The target is a DUF5615 domain-containing protein.

Target sequence: MSRPRFLSDHDLNEHIVTGVMRLEPSLEWQRVRDVGLSERSDAEVLAYATEHGYLVVSHDVNTMPRAAYDRMRSGEKISGLFMVKQRAPVGPVIASLLLIWSASEAEEWENQVGFLPLD

Starting minibinder sequence: SEMLKEFTSVFNKFKSFVENVQLTPENLPEKHKIFFGYAMELIQIFGKGYDELPDHGDEEMLRLDQNLFKALVAVIDLYKRKAREFKAEEAAKQ

A model of the two together, with the target as the first chain:
Amino acid sequence: MSRPRFLSDHDLNEHIVTGVMRLEPSLEWQRVRDVGLSERSDAEVLAYATEHGYLVVSHDVNTMPRAAYDRMRSGEKISGLFMVKQRAPVGPVIASLLLIWSASEAEEWENQVGFLPLD
Amino acid sequence: SEMLKEFTSVFNKFKSFVENVQLTPENLPEKHKIFFGYAMELIQIFGKGYDELPDHGDEEMLRLDQNLFKALVAVIDLYKRKAREFKAEEAAKQ
């Protein structure tokens, strides 16, 4: 029963991150660069995120979902993964992240892979 | 101003729903769906506003958006508390 916490890879559009945090400064957001994961594989990022309770947000629409499904197929879990297409409109993505943060619990996203913005 | 009017109309309905909701084991899935629908609708208003704000440096508009979001979060948190208390009461009935 906890607020979602987010971890983004280095490719995620920074306007998404700053737009979310500008509206809700108490929201916890980490970047892979800031936690020493810049040179790590998608599998290692997912393992770190699950260990520390982060929902991953990524533009890597091909490689990151594959790593997540490989992890779950092997009997491991993920805390949650949200994919954002490079051309996705920023405002709806920000709104989706704020909805996830405010209206859900972090635990609801275990083993979930989805796209933002939410439909 | 148009965002404020749209937000306020839906927000008042949402707040009334949350304040008056009575949870039962049978209605919990339906009430959660209604709750999420309101929260989604209200938050999507912010998403539209973000794309339409040209410089994001308008301090008055930012403060308004932050205040509206705080009000929304307070109502969301009230529902989450009611749901948590309901689930605790149900668990205690075993």

All structures here, and all judgments of whether a change strengthens, weakens or preserves binding, are computed rather than measured.

The first candidate carries Glu41Lys, in the binder's second helix, where the glutamate has no lasting contact with the target. Here is what Glu41Lys is predicted to do: it keeps affinity about the same. The lysine does not engage the target either, which probably explains why a full charge reversal matters so little. The starting sequence remains the working design, the one on which the next candidate is built.

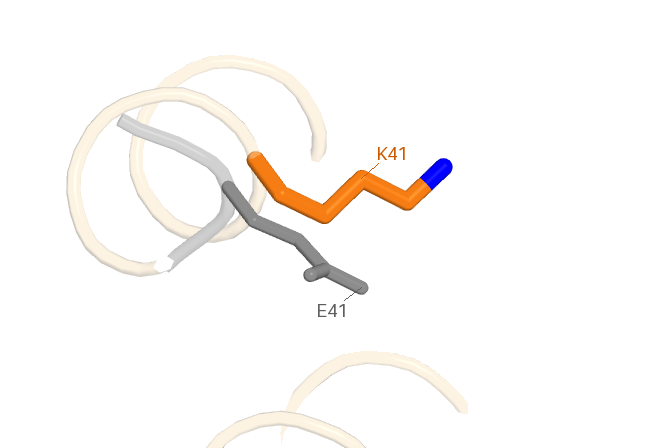
Glu41Lys, with the old side chain in gray and the new one in orange; target residues, blue in close-ups, are too distant to appear here. Each close-up shows one of several predicted models, with close polar atoms joined by dashes; the description keeps to bonds found in a majority of the models.

His56Tyr changes a binder loop residue that only grazes the target's Arg22. With the working design as the baseline, this replacement keeps predicted affinity roughly level. The tyrosine does rest against Arg22, as aromatic rings often do with arginine, but a contact between a loop and a flexible side chain may be worth little. His56 stays.

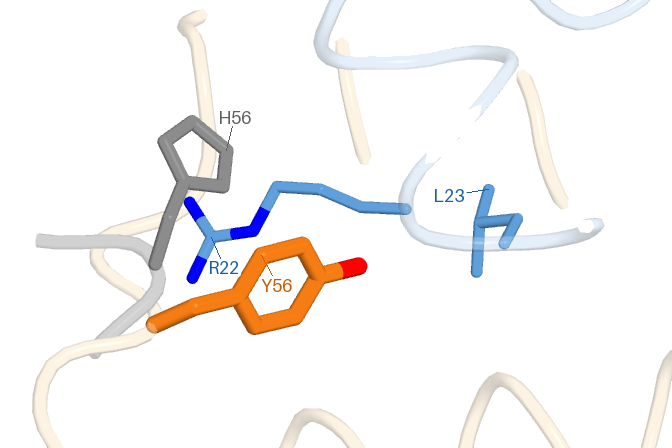
His56Tyr beside the target's Arg22 and Leu23.

In the binder's third helix, Gln66Val replaces a glutamine that hydrogen-bonds to the backbone of target Arg22 and leans on target Leu23. The variant is predicted to bind about as well as the working design. Valine keeps the Leu23 contact, but its side chain cannot form the hydrogen bond. New packing elsewhere, of binder Met40 on target Leu118 and binder Tyr50 on target Leu23, may offset the loss. Gln66 is retained.

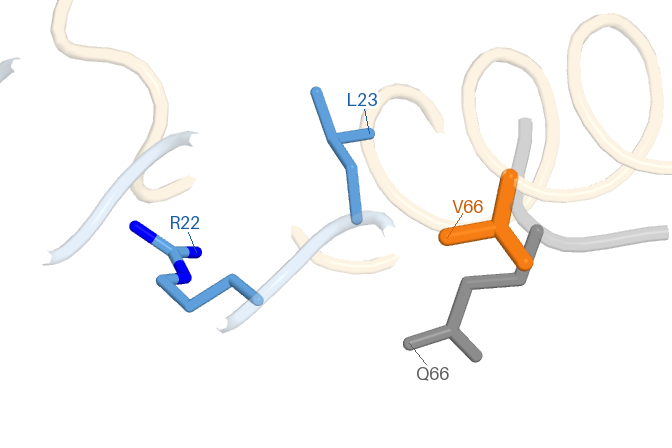
Gln66Val with the target's Arg22 and Leu23.

One turn earlier in that helix, Leu62Met alters a leucine that lies against target Arg22. What Leu62Met does, in the model, is leave binding much as it was. The methionine makes no consistent contact with the target, which suggests that the leucine's contact contributes little. The replacement is not carried forward.

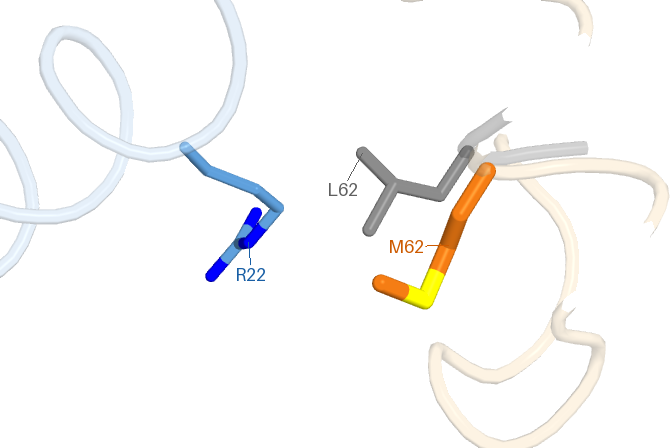
Leu62Met near the target's Arg22.

Ile76Arg lies farther along the third helix, where the isoleucine sits against the target's Ser102 and Ala103. This mutant is expected to bind less avidly than the working design. The arginine still touches Ala103 and forms a salt bridge with target Glu105, but it also brings a positive charge close to target Arg3, and the salt bridge from binder Asp77 to Arg3 disappears. A long cation here probably upsets more of the local charge pairing than it adds. Ile76 stays.

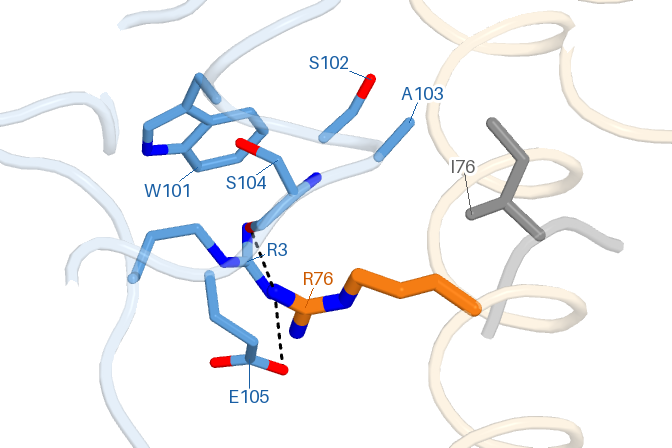
Ile76Arg, with the old binder overlaid on the new pose, among the target's Arg3, Ser102, Ala103 and Glu105.

Leu23Phe concerns the binder's own Leu23, a loop residue with no stable hold on the target. In the prediction, this replacement renders the binder less sticky toward the target, and it is set aside. The phenylalanine finds no partner on the target either. Elsewhere, binder Phe35 loses its contact with target Ala103, and binder Lys80 its hydrogen bond to the backbone of target Ser104. The effect may be indirect, since contacts at the replaced position do not explain it.

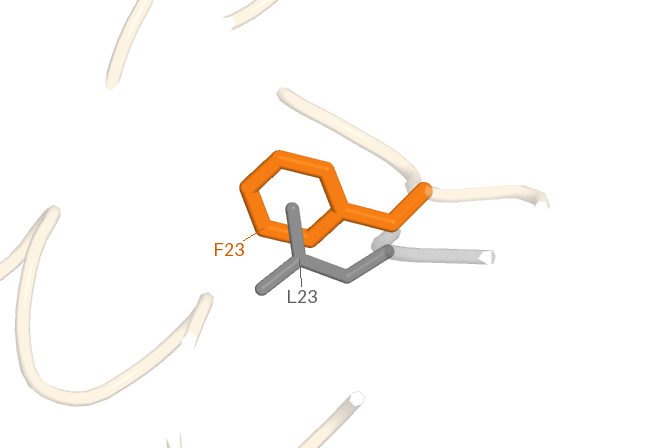
The binder's Leu23Phe, with no target residue near enough to draw.

Back in the second helix, Ala39Asp replaces a small side chain that just brushes target Leu99. Here is what Ala39Asp does to this binder: it lowers computed affinity. The aspartate presses against Leu99, while binder Met40 loses its contact with that leucine and binder Phe35 comes away from target Ala103. The likely cost is that a carboxylate gives up water to face a hydrocarbon surface, which offers no polar partner in return. Ala39 is kept.

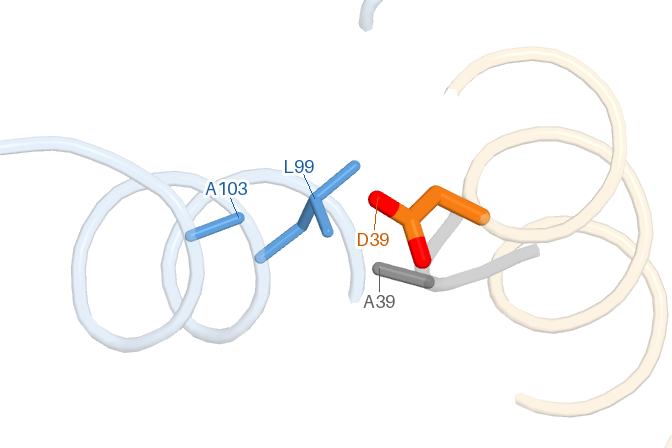
Ala39Asp with the target's Leu99 and Ala103.

The next candidate, Asp65Leu, changes a third-helix residue in only marginal contact with target Leu23. Relative to the working design, it raises predicted affinity for the target. The new leucine also only skims Leu23, so direct contacts hardly account for the gain. Binder Tyr50 and Met40 pick up packing, but they do the same in candidates that bring no improvement. Plausibly, it helps to remove a charge from the edge of a nonpolar patch, and leucine also favors a helix more than aspartate does. Asp65Leu joins the working design.

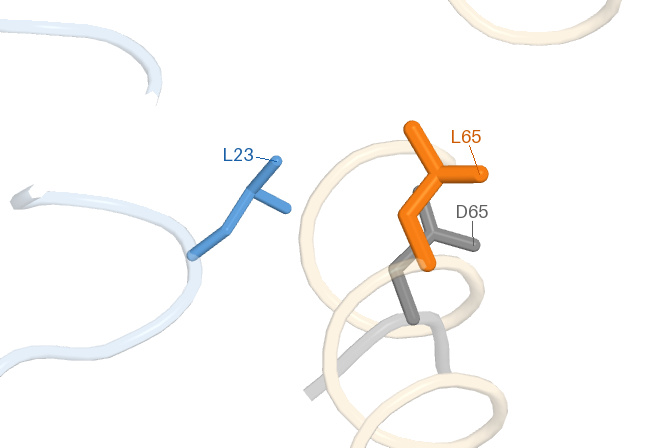
Asp65Leu next to the target's Leu23.

On this new background, Ile76Thr revisits the isoleucine that contacts the target's Ser102 and Ala103. The variant is modelled as binding about the same. Threonine preserves both contacts and adds a hydrogen bond to the Ser102 backbone, although binder Lys80 loses its salt bridge to target Glu105. Taken with the arginine result, this suggests that the site suits a compact, uncharged side chain, with or without a hydroxyl. The working design keeps isoleucine.

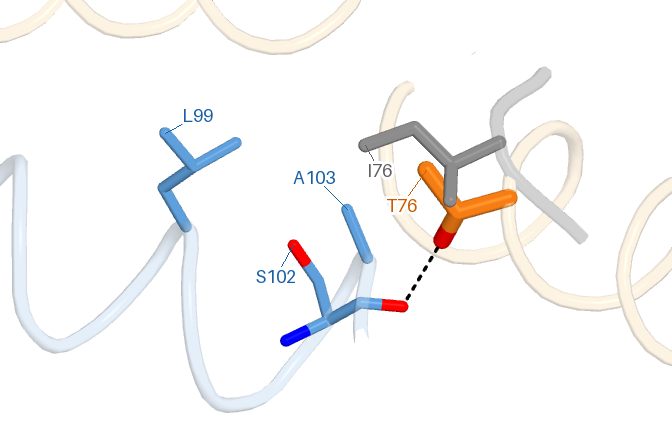
Ile76Thr alongside the target's Leu99, Ser102 and Ala103.

Gly49Ala adds a methyl group at a second-helix position that makes no regular contact with the target. Its computed effect, basically, is to leave binding as it was. The alanine also stays out of the interface. Alanine generally stabilizes a helix better than glycine, but any such benefit seems not to register here, and Gly49 remains.

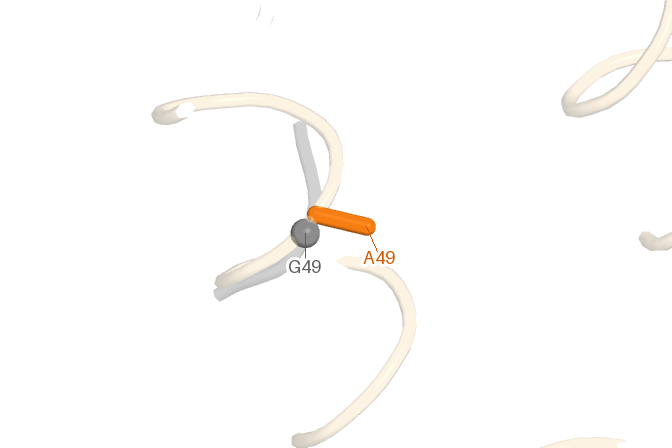
Gly49Ala, with no target residue within drawing range.

Ile43Leu exchanges one isomer for another in the second helix, where the working design's isoleucine meets the target's Ala95 and Leu99. The mutant is expected to bind about as avidly as the working design. Leucine holds both contacts and also reaches target Leu98. This nonpolar stretch of target helix apparently accepts either branching pattern, so Ile43 stays.

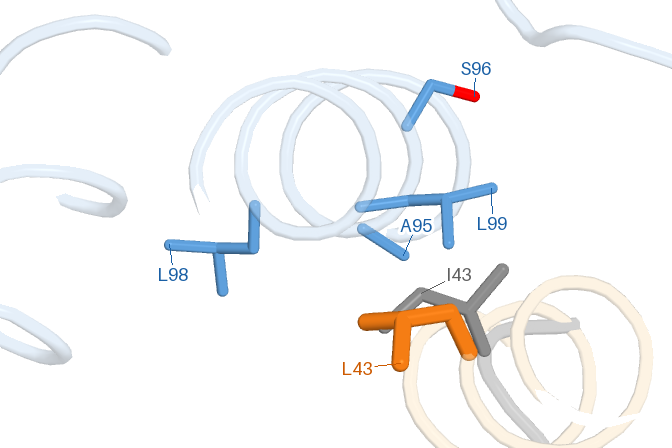
Ile43Leu facing the target's Ala95, Ser96, Leu98 and Leu99.

Two turns along the same helix, Tyr50Ser replaces a ring that lies across the target's Leu23, Gly91 and Ile94. In the model, Tyr50Ser makes the binder less sticky toward the target. Serine manages only a glancing touch on Gly91. The tyrosine spans residues from two separate helical segments of the target, and a short polar side chain probably leaves that surface uncovered. Tyr50 is retained.

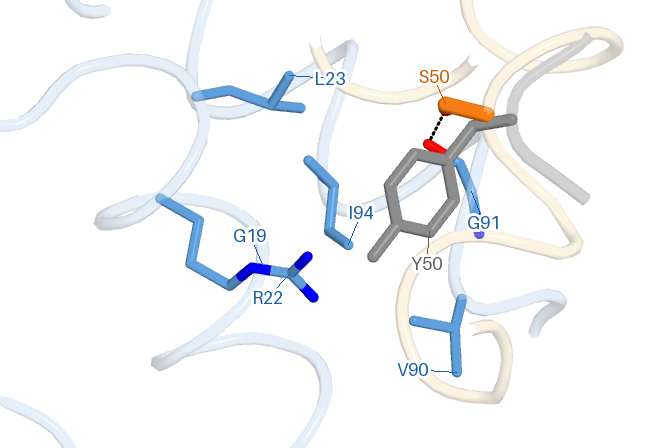
Tyr50Ser amid target residues including Leu23, Gly91 and Ile94.

Arg84Lys is in the third helix. This arginine touches target Met1 in the starting complex but has no persistent target contact in the working design. Here is what the replacement does: it keeps predicted affinity essentially unchanged. Lysine likewise has no partner and carries the same charge, so the target presumably encounters little difference. Arg84 stays.

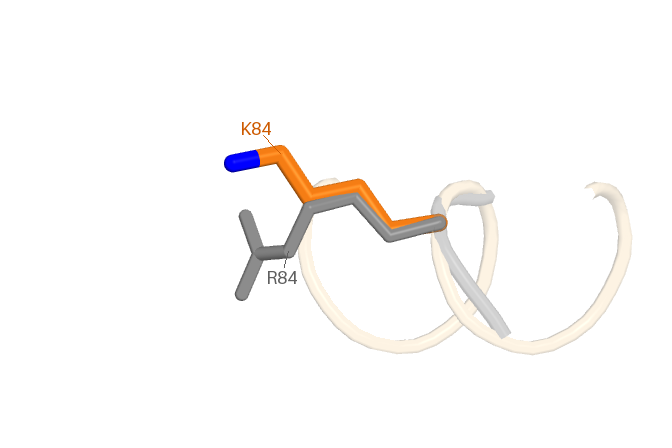
Arg84Lys, with no target residue close enough to show.

Gly47Val falls between binder Ile43 and Tyr50 on the second helix, where the glycine scarcely reaches the target's Gly91, Pro92 and Ala95. With the working design as the baseline, Gly47Val raises computed affinity. The valine nestles against target Gly91, Ile94 and Ala95, and binder Ile43 now reaches target Leu98, though Tyr50 gives up its contact with Gly91. The target's small glycine and alanine likely leave a hollow that a branched side chain can fill. Gly47Val is carried forward along with Asp65Leu.

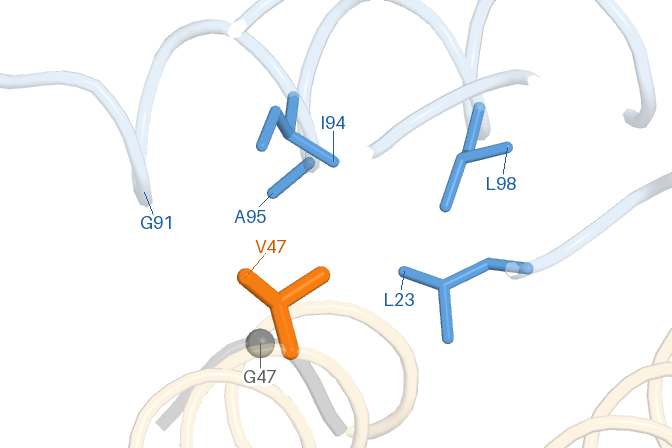
Gly47Val, with the old binder overlaid on the new pose, near the target's Gly91, Ile94, Ala95 and Leu98.

Next door, Phe46Ile replaces an aromatic ring that contacts the target's Leu23 and Leu98. This variant is predicted to bind the target better. Isoleucine keeps only the Leu23 contact, while binder Met40 gains one with target Ala95. The contacts alone give no clear reason, but a smaller side chain may let the helix settle more comfortably against the target. Phe46Ile enters the working design.

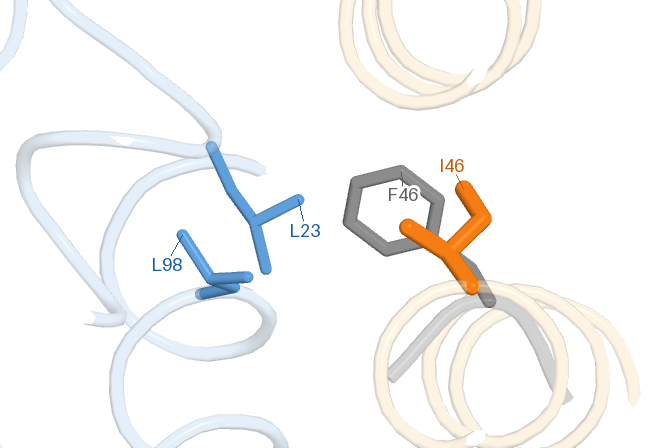
Phe46Ile with the target's Leu23 and Leu98.

Val47Thr swaps a methyl for a hydroxyl on the valine that rests on the target's Gly91, Ile94 and Ala95. What it does, by prediction, is leave binding about where it was. Threonine keeps the Ile94 and Ala95 contacts and drops the one with Gly91. The two side chains have nearly the same shape, so filling the space probably matters more here than being wholly nonpolar. Val47 remains.

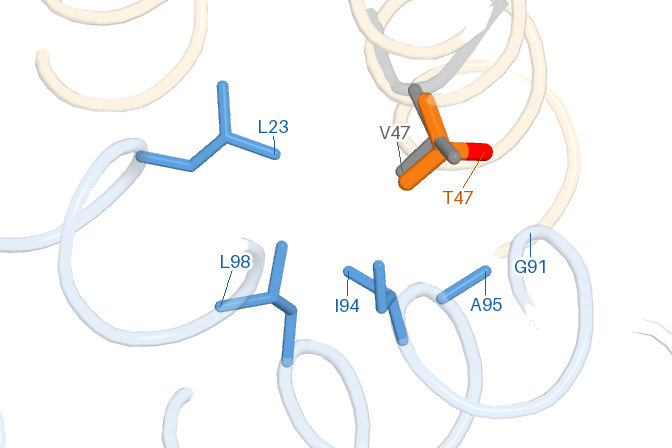
Val47Thr among target residues including Gly91, Ile94 and Ala95.

The best design overall is therefore Phe46Ile + Gly47Val + Asp65Leu. It ranks far above the start in predicted binding, and its interface is modelled with confidence.

Final sequence: SEMLKEFTSVFNKFKSFVENVQLTPENLPEKHKIFFGYAMELIQIIVKGYDELPDHGDEEMLRLLQNLFKALVAVIDLYKRKAREFKAEEAAKQ

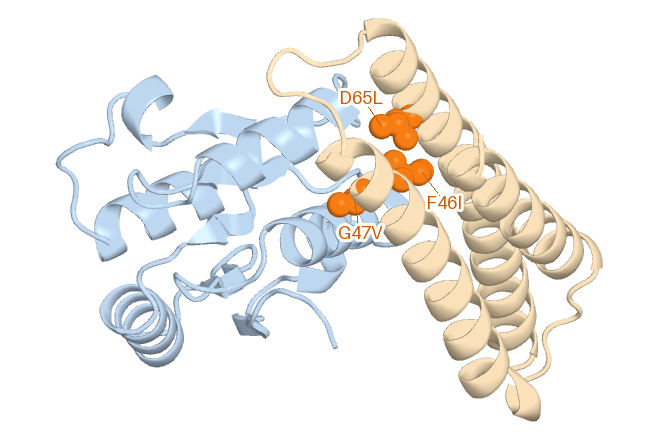
The whole final complex, with the target in pale blue, the binder in pale orange and the side chains of Phe46Ile + Gly47Val + Asp65Leu as orange spheres.

For this target, the predictions favor a binder that lays two helices over a largely nonpolar surface, formed by target Leu23 and the helix running from Gly91 to Ala103. On the binder's second helix, they favor isoleucine or leucine at position 43, isoleucine over phenylalanine at 46, a small branched residue such as valine or threonine at 47, and the broad ring of tyrosine over serine at 50. On the third helix, they favor leucine over aspartate at 65, which contacts target Leu23 in the final model, and compact, uncharged isoleucine or threonine at 76.

Binder Phe35, Phe36, Met40, Phe69 and Val73 supply further packing, while Asp77 and Lys80 form salt bridges with the target's Arg3 and Glu105, respectively. None of these binder positions is varied, so their importance is inferred from the modelled structure alone. Binder Leu62 and Gln66 also touch the target but tolerate the replacements tried.

The predictions argue against an acidic residue beside the target's leucines, as at binder positions 39 and 65, against a long positive side chain at 76 near target Arg3, and against leaving space unfilled at 47 or 50. They also disfavor phenylalanine at the binder's loop position 23, for reasons that remain unclear. Overall, they favor uncharged side chains sized to fit the nonpolar surface, and an extra contact or hydrogen bond is not enough by itself to improve predicted binding.